Design review of a nanobody against tail completion protein gp17

The target is tail completion protein gp17 from Dialister invisus, possibly a single domain of it, with this sequence: MALKIPFNAVQKALYELLSKGQTVPVTEHIPTGQEEFPYIWIGASNDVPENDNKTNDIHLLTQEIDLWSDQGGTLEINNIMNDVIFLVTHYKLRMPGYHVINTEVVSVASNGELYQDGFTAYHGKIILHFEIQQEVK

The starting nanobody, numbered sequentially along the chain rather than by an antibody scheme: EVQLVESGGGQVETGGSLRLSCQASGSIDDIDLMAWFRQRPGKEREFVATINNDDDSTTYGSSVKGRFTISRDNAKSTVYLQMNSLKPEDTAVYYCYALEDLERSWGQGTQVTVSS

Structure prediction before any mutation:
């Protein structure tokens, strides 16, 4: 069985879920600083295939989701993170070529950011683990 | 887009029970998941219960687990929320939520009032 990296399938499934399941705009591009707040970035991915010297069919994938908000202190960023967490933990993602065995929220954090011009925003980060089985074709 | 109509709200005494209904347009077998949320006076909307329509798995908010039960009736295209052992803190507007083809829909809400 040939190893297939699941990054495109995971990012596409998350993009579709988040773009349709809640109202805050979602991007897959590295933020340029021109984005209007609030927004969600489907961030870095890391895949560790669980090889036992005989199969490559299990992937342990870490996916970051980053969020920014500039309203109301922590209220807006927390509401956005709660919406994202609800979606990713209750919807069974479909990833062509892969079967999702498990989805886990590993960590949730937010921090205030103060910029040199006195502008303030909040940055949220959600770390997900997916356990994914590669399907035989 | 699926249309959602809630019913079954009303006034009940502490310790009582109510059953909420949410009727969906079309077949609920075509809906990926359905859920109940609520908004208590002066509070943000919060998660209550969900049912995944692929495998009927259910999840509950910690404040209602053991007291509330979500279920579905495919023949009636309806999802229910059975609320037992009601407390004044359960007073809220209850909203039905559905996700079909990844597209969200909300009902208009039904009021539940639990008196002391």
């Amino acid at each position: 069985m040939a190893l297939k990296i699941p990054f495109n399938a995971v990012q596409k499934a998350l993009y579709e879920l988040l773009s349709k399941g809640q109202t805050v705009p979602v991007t897959e591009h590295i933020p340029t600083g021109q984005e209007e707040f609030p927004y969600i970035w489907i961030g870095a991915s890391n895949d560790v295939p669980e090889n036992d010297n005989k199969t490559n069919d299990i992937h342990l994938l870490t996916q970051e989701i980053d969020l920014w908000s500039d309203q109301g202190g922590t209220l807006e960023i927390n509401n956005i993170m709660n919406d994202v967490i609800f979606l990713v933990t209750h919807y069974k993602l479909r990833m062509p070529g892969y079967h999702v065995i498990n989805t886990e929220v590993v960590s949730v954090a937010s921090n205030g950011e103060l910029y040199q011009d006195g502008f303030t925003a909040y940055h949220g980060k959600i770390i997900l683990h997916f356990e994914i089985q590669q399907e035989v074709k | 887009e699926v249309q959602l109509v809630e019913s079954g709200g009303g006034q009940v005494e502490t310790g009582g029970s109510l059953r909420l209904s949410c009727q969906a347009s079309g077949s609920i077998d075509d809906i990926d998941l359905m859920a109940w949320f609520r908004q208590r006076p002066g509070k943000e909307r919060e998660f209550v219960a969900t049912i995944n329509n692929d495998d009927d798995s259910t999840t509950y908010g910690s404040s209602v687990k053991g007291r509330f039960t979500i279920s579905r009736d495919n023949a009636k295209s309806t999802v229910y929320l059975q609320m037992n052992s009601l407390k004044p803190e359960d007073t809220a507007v209850y909203y039905c939520y559905a996700l079909e083809d990844l597209e969200r829909s909300w009902g208009q809400g039904t009021q539940v009032t639990v008196s002391s």

Every structure and effect described here is computed, not measured.

The variant with Y to L at position 97 and E to K at position 103 is predicted to bind less tightly than the starting design. Both positions are in the binder's CDR3, where Y97 rests against the target's F86 and E103 only grazes the target's K20. The variant has no reliable modelled pose, so its new contacts cannot be read. Leucine gives up a broad aromatic face, and lysine brings a positive charge near another lysine. Either could be costly, but their effects cannot be separated, and the starting design remains the current lead.

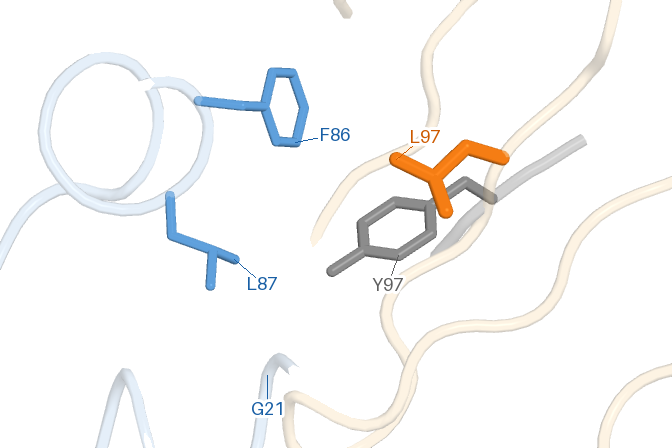
Y to L at position 97 near the target's G21, F86 and L87, with the old side chain in gray, the new one in orange and target residues in blue. Only one of the repeated predictions is pictured each time, with dashes for its possible hydrogen bonds; the text goes by what most predictions agree on, which may be fewer bonds.

With D to E at position 29, predicted binding is about the same as for the current lead. This CDR1 residue makes no lasting contact with the target in either form. The replacement keeps the negative charge and adds one methylene group, which apparently brings nothing new within reach. D29 stays.

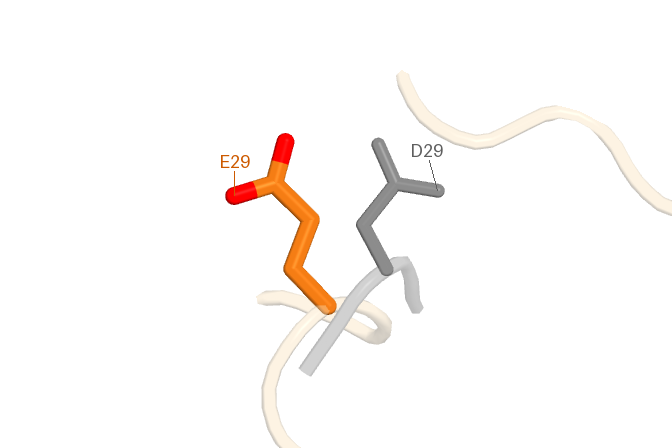
D to E at position 29, with no target residue near enough to be drawn.

After T to Q at position 50, the binder is expected to bind far more loosely. In the current lead, T50 of CDR2 sits against the target's H90, whereas the glutamine variant cannot be placed on the target with confidence. Threonine is short and branched, and glutamine is longer, with an amide that needs hydrogen-bond partners. A reasonable inference is that the space beside H90 suits only a compact side chain. T50 is retained.

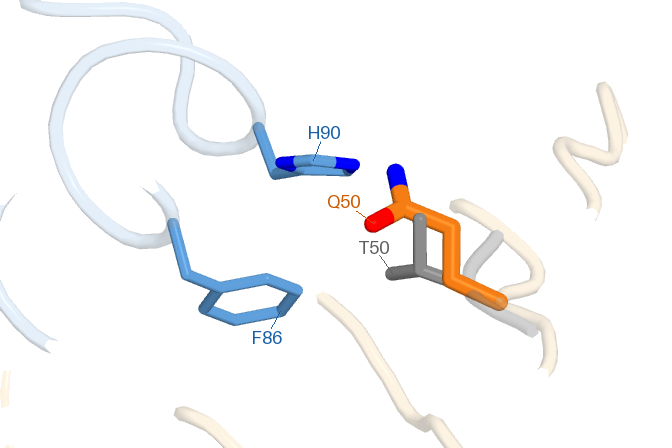
T to Q at position 50, with the target's F86 and H90.

Modelled against the target, the variant with T to K at position 59 shows a gain in affinity. The old threonine, in CDR2, lies against the target's H90. Lysine keeps that contact and adds a hydrogen bond to the backbone of the target's T89, plausibly because its long chain can run past the histidine and deliver an amino group to a carbonyl oxygen. Elsewhere, the binder's D32 gains a salt bridge with the target's R94 and the binder's R104 meets the target's Q22, while the binder's A35 loses touch with the target's F86. The benefit may therefore include a small resettling of the interface. This variant becomes the current lead.

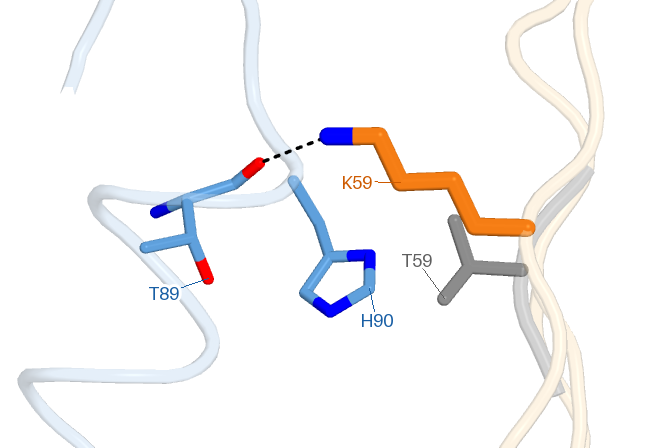
T to K at position 59, with the target's T89 and H90.

The variant with Y to F at position 97 is expected to bind more tightly than the current lead. Both rings pack against the target's F86, and they differ only by the tyrosine hydroxyl. Burying a hydroxyl without a good partner is costly, so removing it may let the hydrophobic surfaces fit more closely. Consistent with that, the binder's A35 returns to F86, its framework residue R45 forms a salt bridge with the target's D83, and its R104 makes a backbone-to-backbone hydrogen bond with the target's K20. F97 is carried forward alongside K59.

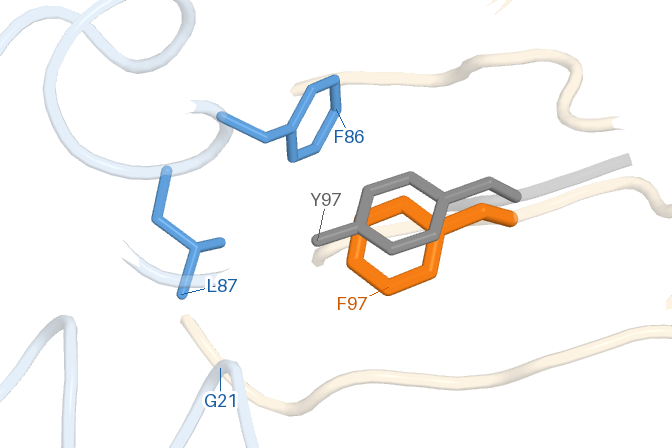
Y to F at position 97, with the target's G21, F86 and L87.

With L to P at position 102, computed binding is far looser than in the current lead. The CDR3 leucine nestles among the target's E16, L17, K20 and Y91, and no dependable pose emerges once it is replaced. Proline is shorter, lacks a backbone NH and restricts the shape of a loop. With the rest of CDR3 as it stands, the loop may be unable to accommodate those constraints and still reach the target. The current lead is unchanged.

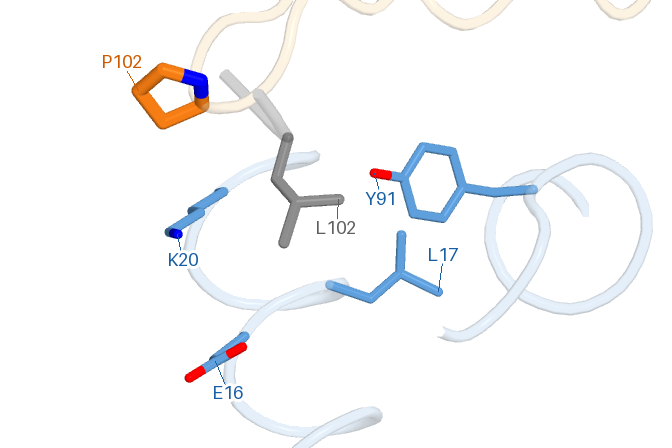
L to P at position 102, with the target's E16, L17, K20 and Y91.

After D to I at position 55 and R to H at position 104, the binder is predicted to bind much as before. Isoleucine in CDR2 gives up the salt bridge from D55 to the target's K92 and finds no steady contact in its place. Histidine in CDR3 keeps the hydrogen bonds to the target's K20 backbone and still lies against G21 and Q22, but loses arginine's contact with T23 and its hydrogen bond to the Q22 backbone. The binder's E44 gains a hydrogen bond to the target's N82, while its T50 leaves the target's F86. The lost contacts seem dispensable, although opposing effects could be cancelling. Neither replacement is kept.

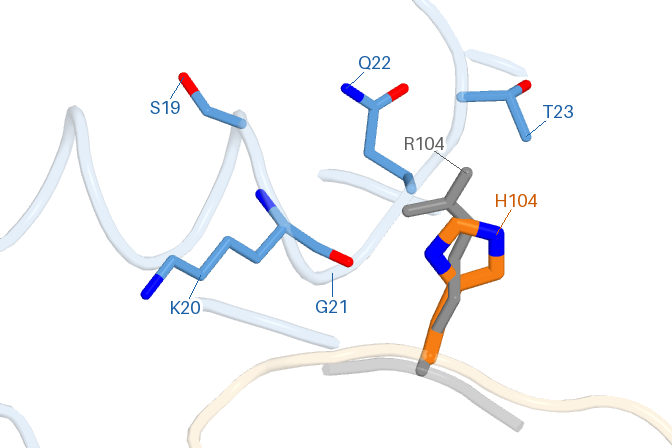
R to H at position 104, with the target's S19, K20, G21, Q22 and T23.

The prediction for F to W at position 97 is a loss in affinity. Tryptophan still meets the target's F86 and extends to L87 as well. However, the contacts that arrived with phenylalanine disappear: binder A35 with target F86, the salt bridge from binder R45 to target D83, and the backbone pairing of binder R104 with target K20. The larger ring probably props the surfaces apart, so that extra contact at one position comes at the expense of the fit around it. F97 stays.

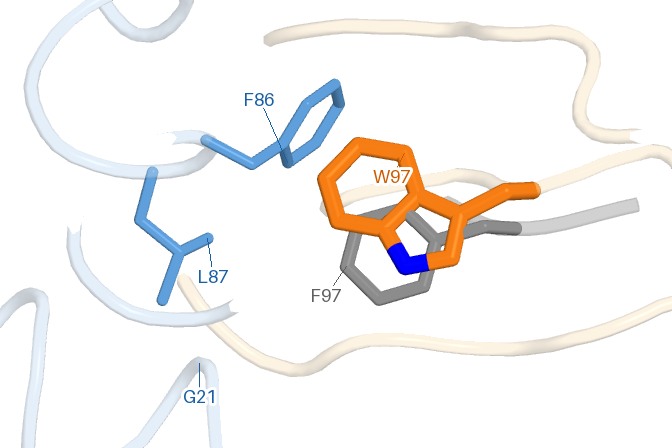
F to W at position 97, with the target's G21, F86 and L87.

The variant with L to W at position 102 and E to Q at position 103 is expected to bind far less tightly than the current lead. It yields no trustworthy pose. Tryptophan may be too bulky for the space that leucine occupies among the target's E16, L17, K20 and Y91, while glutamine removes a negative charge at the fringe of K20. Crowding seems the likelier explanation, since position 102 is much more involved in the interface, but neither replacement is tested alone. Both are dropped.

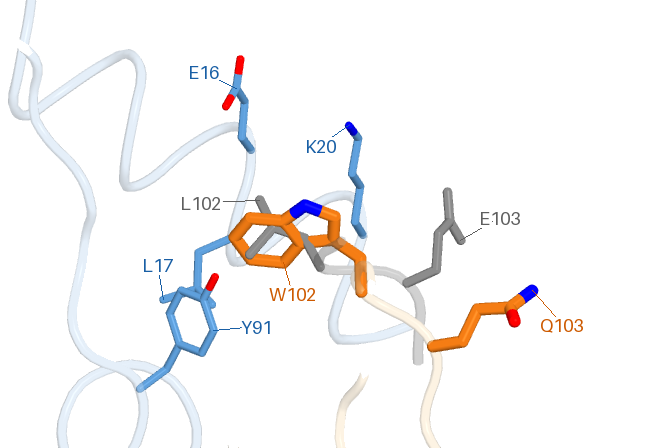
L to W at position 102 and E to Q at position 103, with the target's E16, L17, K20 and Y91.

With L to E at position 33, the predicted hold on the target is far looser. In the current lead, this CDR1 leucine packs against the target's F86 and H90, and with glutamate the complex no longer settles into a convincing arrangement. A carboxylate pressed against a phenyl ring would lose its surrounding water and gain little in return, which suggests that this site needs a nonpolar side chain. L33 is retained.

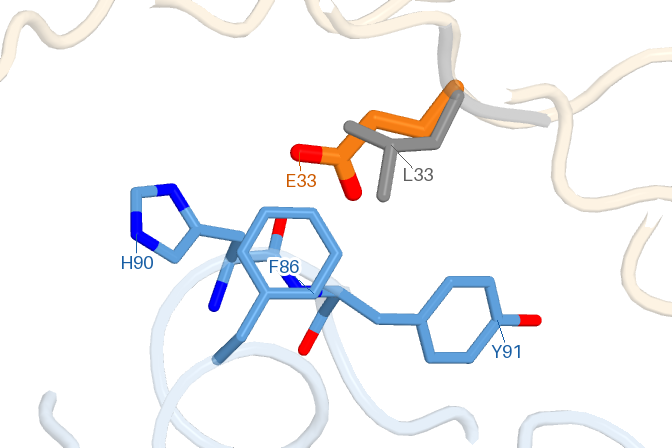
L to E at position 33, with the variant laid onto the earlier design's pose beside the target's F86, H90 and Y91.

After E to K at position 100 and L to P at position 102, the binder is predicted to bind more tightly. Proline contacts the same target residues as leucine, namely E16, L17, K20 and Y91, and position 100 makes no steady target contact as either glutamate or lysine. New hydrogen bonds appear from the binder's D32 to the target's Y91, from its E44 to the target's N79, and from its D101 backbone to the target's K20.

Proline alone is predicted to be very damaging on this same lead, so K100 is what makes the difference between the two proline variants. The contacts do not show how. One possibility is that reversing a charge in the acidic stretch of E100, D101 and E103 helps CDR3 adopt a shape that proline then stiffens. Since K100 is never tested with leucine at 102, it is unclear whether proline itself adds anything. The pair is carried forward as the current lead.

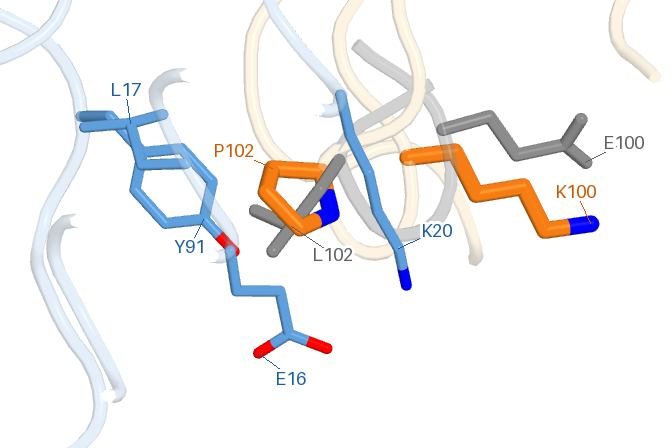
L to P at position 102 and E to K at position 100, with the target's E16, L17, K20 and Y91.

For L to F at position 33 with T to R at position 50, the computed result is a large loss in affinity. The binder's L33 and T50 both press on the target's F86 and H90, and the variant has no credible pose. Each replacement adds bulk to this shared patch, and arginine adds a charge too. Overfilling would agree with the glutamine result at position 50, but this variant cannot tell us whether F33 would be tolerated alone. The current lead stands.

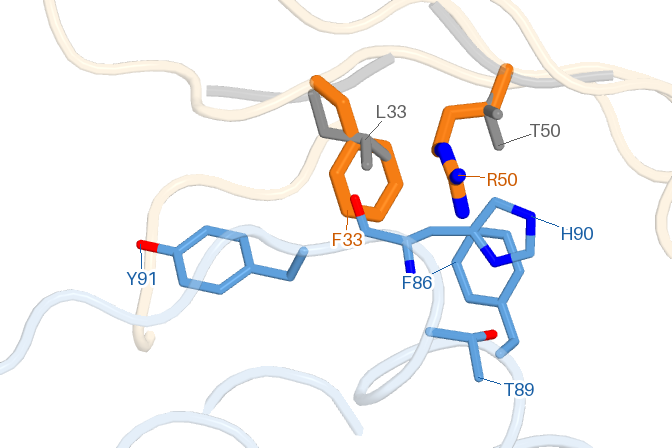
L to F at position 33 and T to R at position 50, with the variant laid onto the earlier design's pose beside the target's F86, T89, H90 and Y91.

The variant with F to V at position 97 and E to R at position 103 is predicted to bind much less tightly than the current lead. Valine no longer reaches the target's F86 or makes any other steady contact, while arginine, like glutamate, merely brushes the target's K20. The binder's R104 also shifts, giving up hydrogen bonds to the target's K20 and Q22 backbones and its packing on K20 for a hydrogen bond to the G21 backbone and a salt bridge with D83. A gap left by the missing ring is a plausible cause. As in the first variant, though, position 103 turns positive at the same time and may share the blame. Neither replacement is adopted.

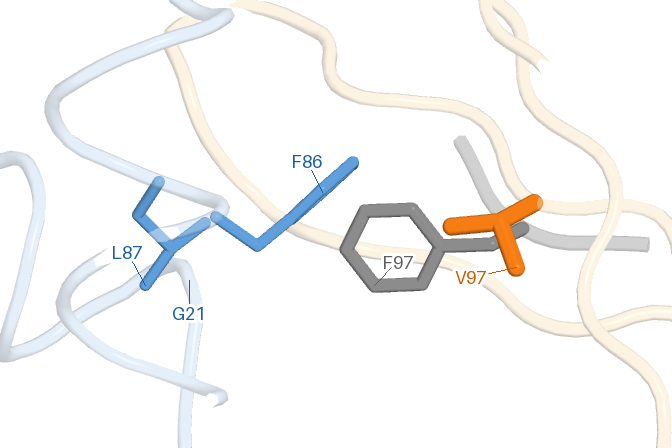
F to V at position 97, with the target's G21, F86 and L87.

With N to T at position 52, modelled binding is much looser than in the current lead. The CDR2 asparagine lies against the target's K92, whereas threonine has no stable contact. Losses spread to the other loops: binder D32 loses its hydrogen bond to target Y91, binder D101 its salt bridge with target R94, and binder P102 its contact with target E16. The one local contact hardly explains so large an effect. Asparagine may help shape CDR2, with a branched side chain upsetting how the whole binder sits. N52 stays.

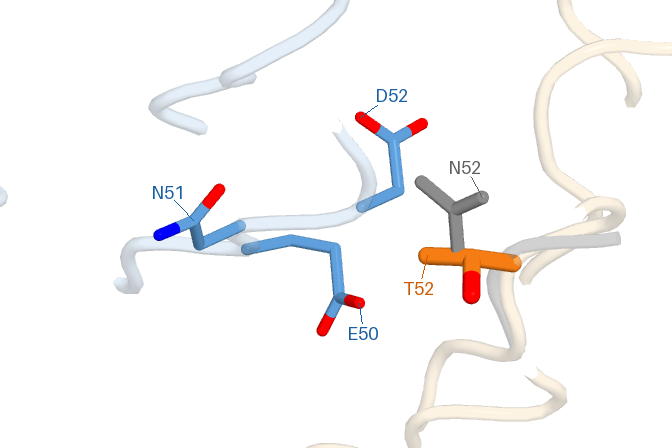
N to T at position 52, with the old binder laid onto the new pose and the target's E50, N51 and D52 drawn.

After P to N at position 102, the binder is expected to bind far more loosely. Proline fits among the target's E16, L17, K20 and Y91, but the asparagine variant cannot be reliably positioned. A polar amide is probably a poor match for a site lined by leucine, a tyrosine ring and the hydrocarbon parts of charged side chains. Losing proline's restraint on the loop may also contribute. P102 is retained.

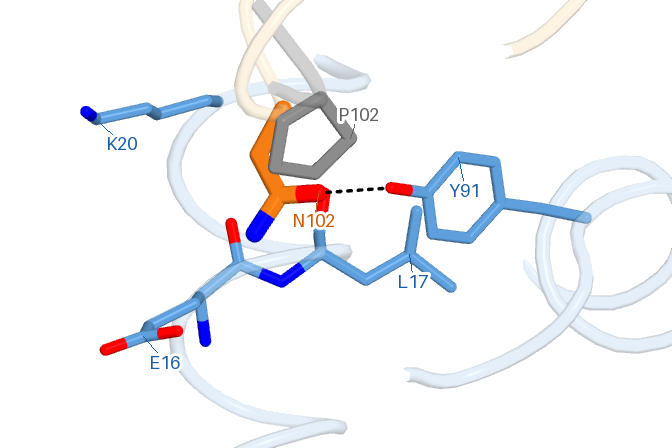
P to N at position 102, with the target's E16, L17, K20 and Y91.

The best design overall carries T to K at position 59, Y to F at position 97, E to K at position 100 and L to P at position 102. It has a confidently modelled interface and is predicted to bind far more tightly than the starting nanobody.

Its sequence is: EVQLVESGGGQVETGGSLRLSCQASGSIDDIDLMAWFRQRPGKEREFVATINNDDDSTKYGSSVKGRFTISRDNAKSTVYLQMNSLKPEDTAVYYCFALKDPERSWGQGTQVTVSS

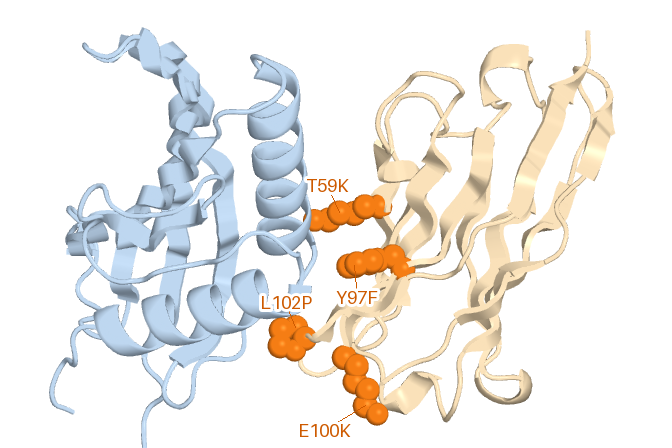
The final complex, with the target in pale blue, the binder in pale orange and the side chains that differ from the start as orange spheres.

The predictions favor a close, mostly nonpolar fit around the target's F86 and H90, supplied by the binder's L33, A35, F37, F47, T50 and F97. Phenylalanine is preferred to tyrosine or tryptophan at position 97, and smaller aliphatic residues fare poorly there, though they are tested only alongside a positive charge at 103. Position 33 does best as leucine and position 50 as compact threonine, so charge and added bulk are best avoided in this patch. At the site formed by the target's E16, L17, K20 and Y91, the predictions favor a modest nonpolar residue at binder position 102, either leucine with E100 or, better, proline with K100. Asparagine is disfavored there, and probably tryptophan too.

Around these patches, the predictions favor lysine at binder position 59 to reach the target's T89 backbone, and asparagine at 52 beside the target's K92. The final model also pairs the binder's D32 and D101 with the target's R94, and its R45 with the target's D83, although none of these binder residues is varied. Binder positions 29, 55 and 104 appear more forgiving. Position 100 deserves care despite having no steady target contact, because it changes what CDR3 is predicted to tolerate at 102.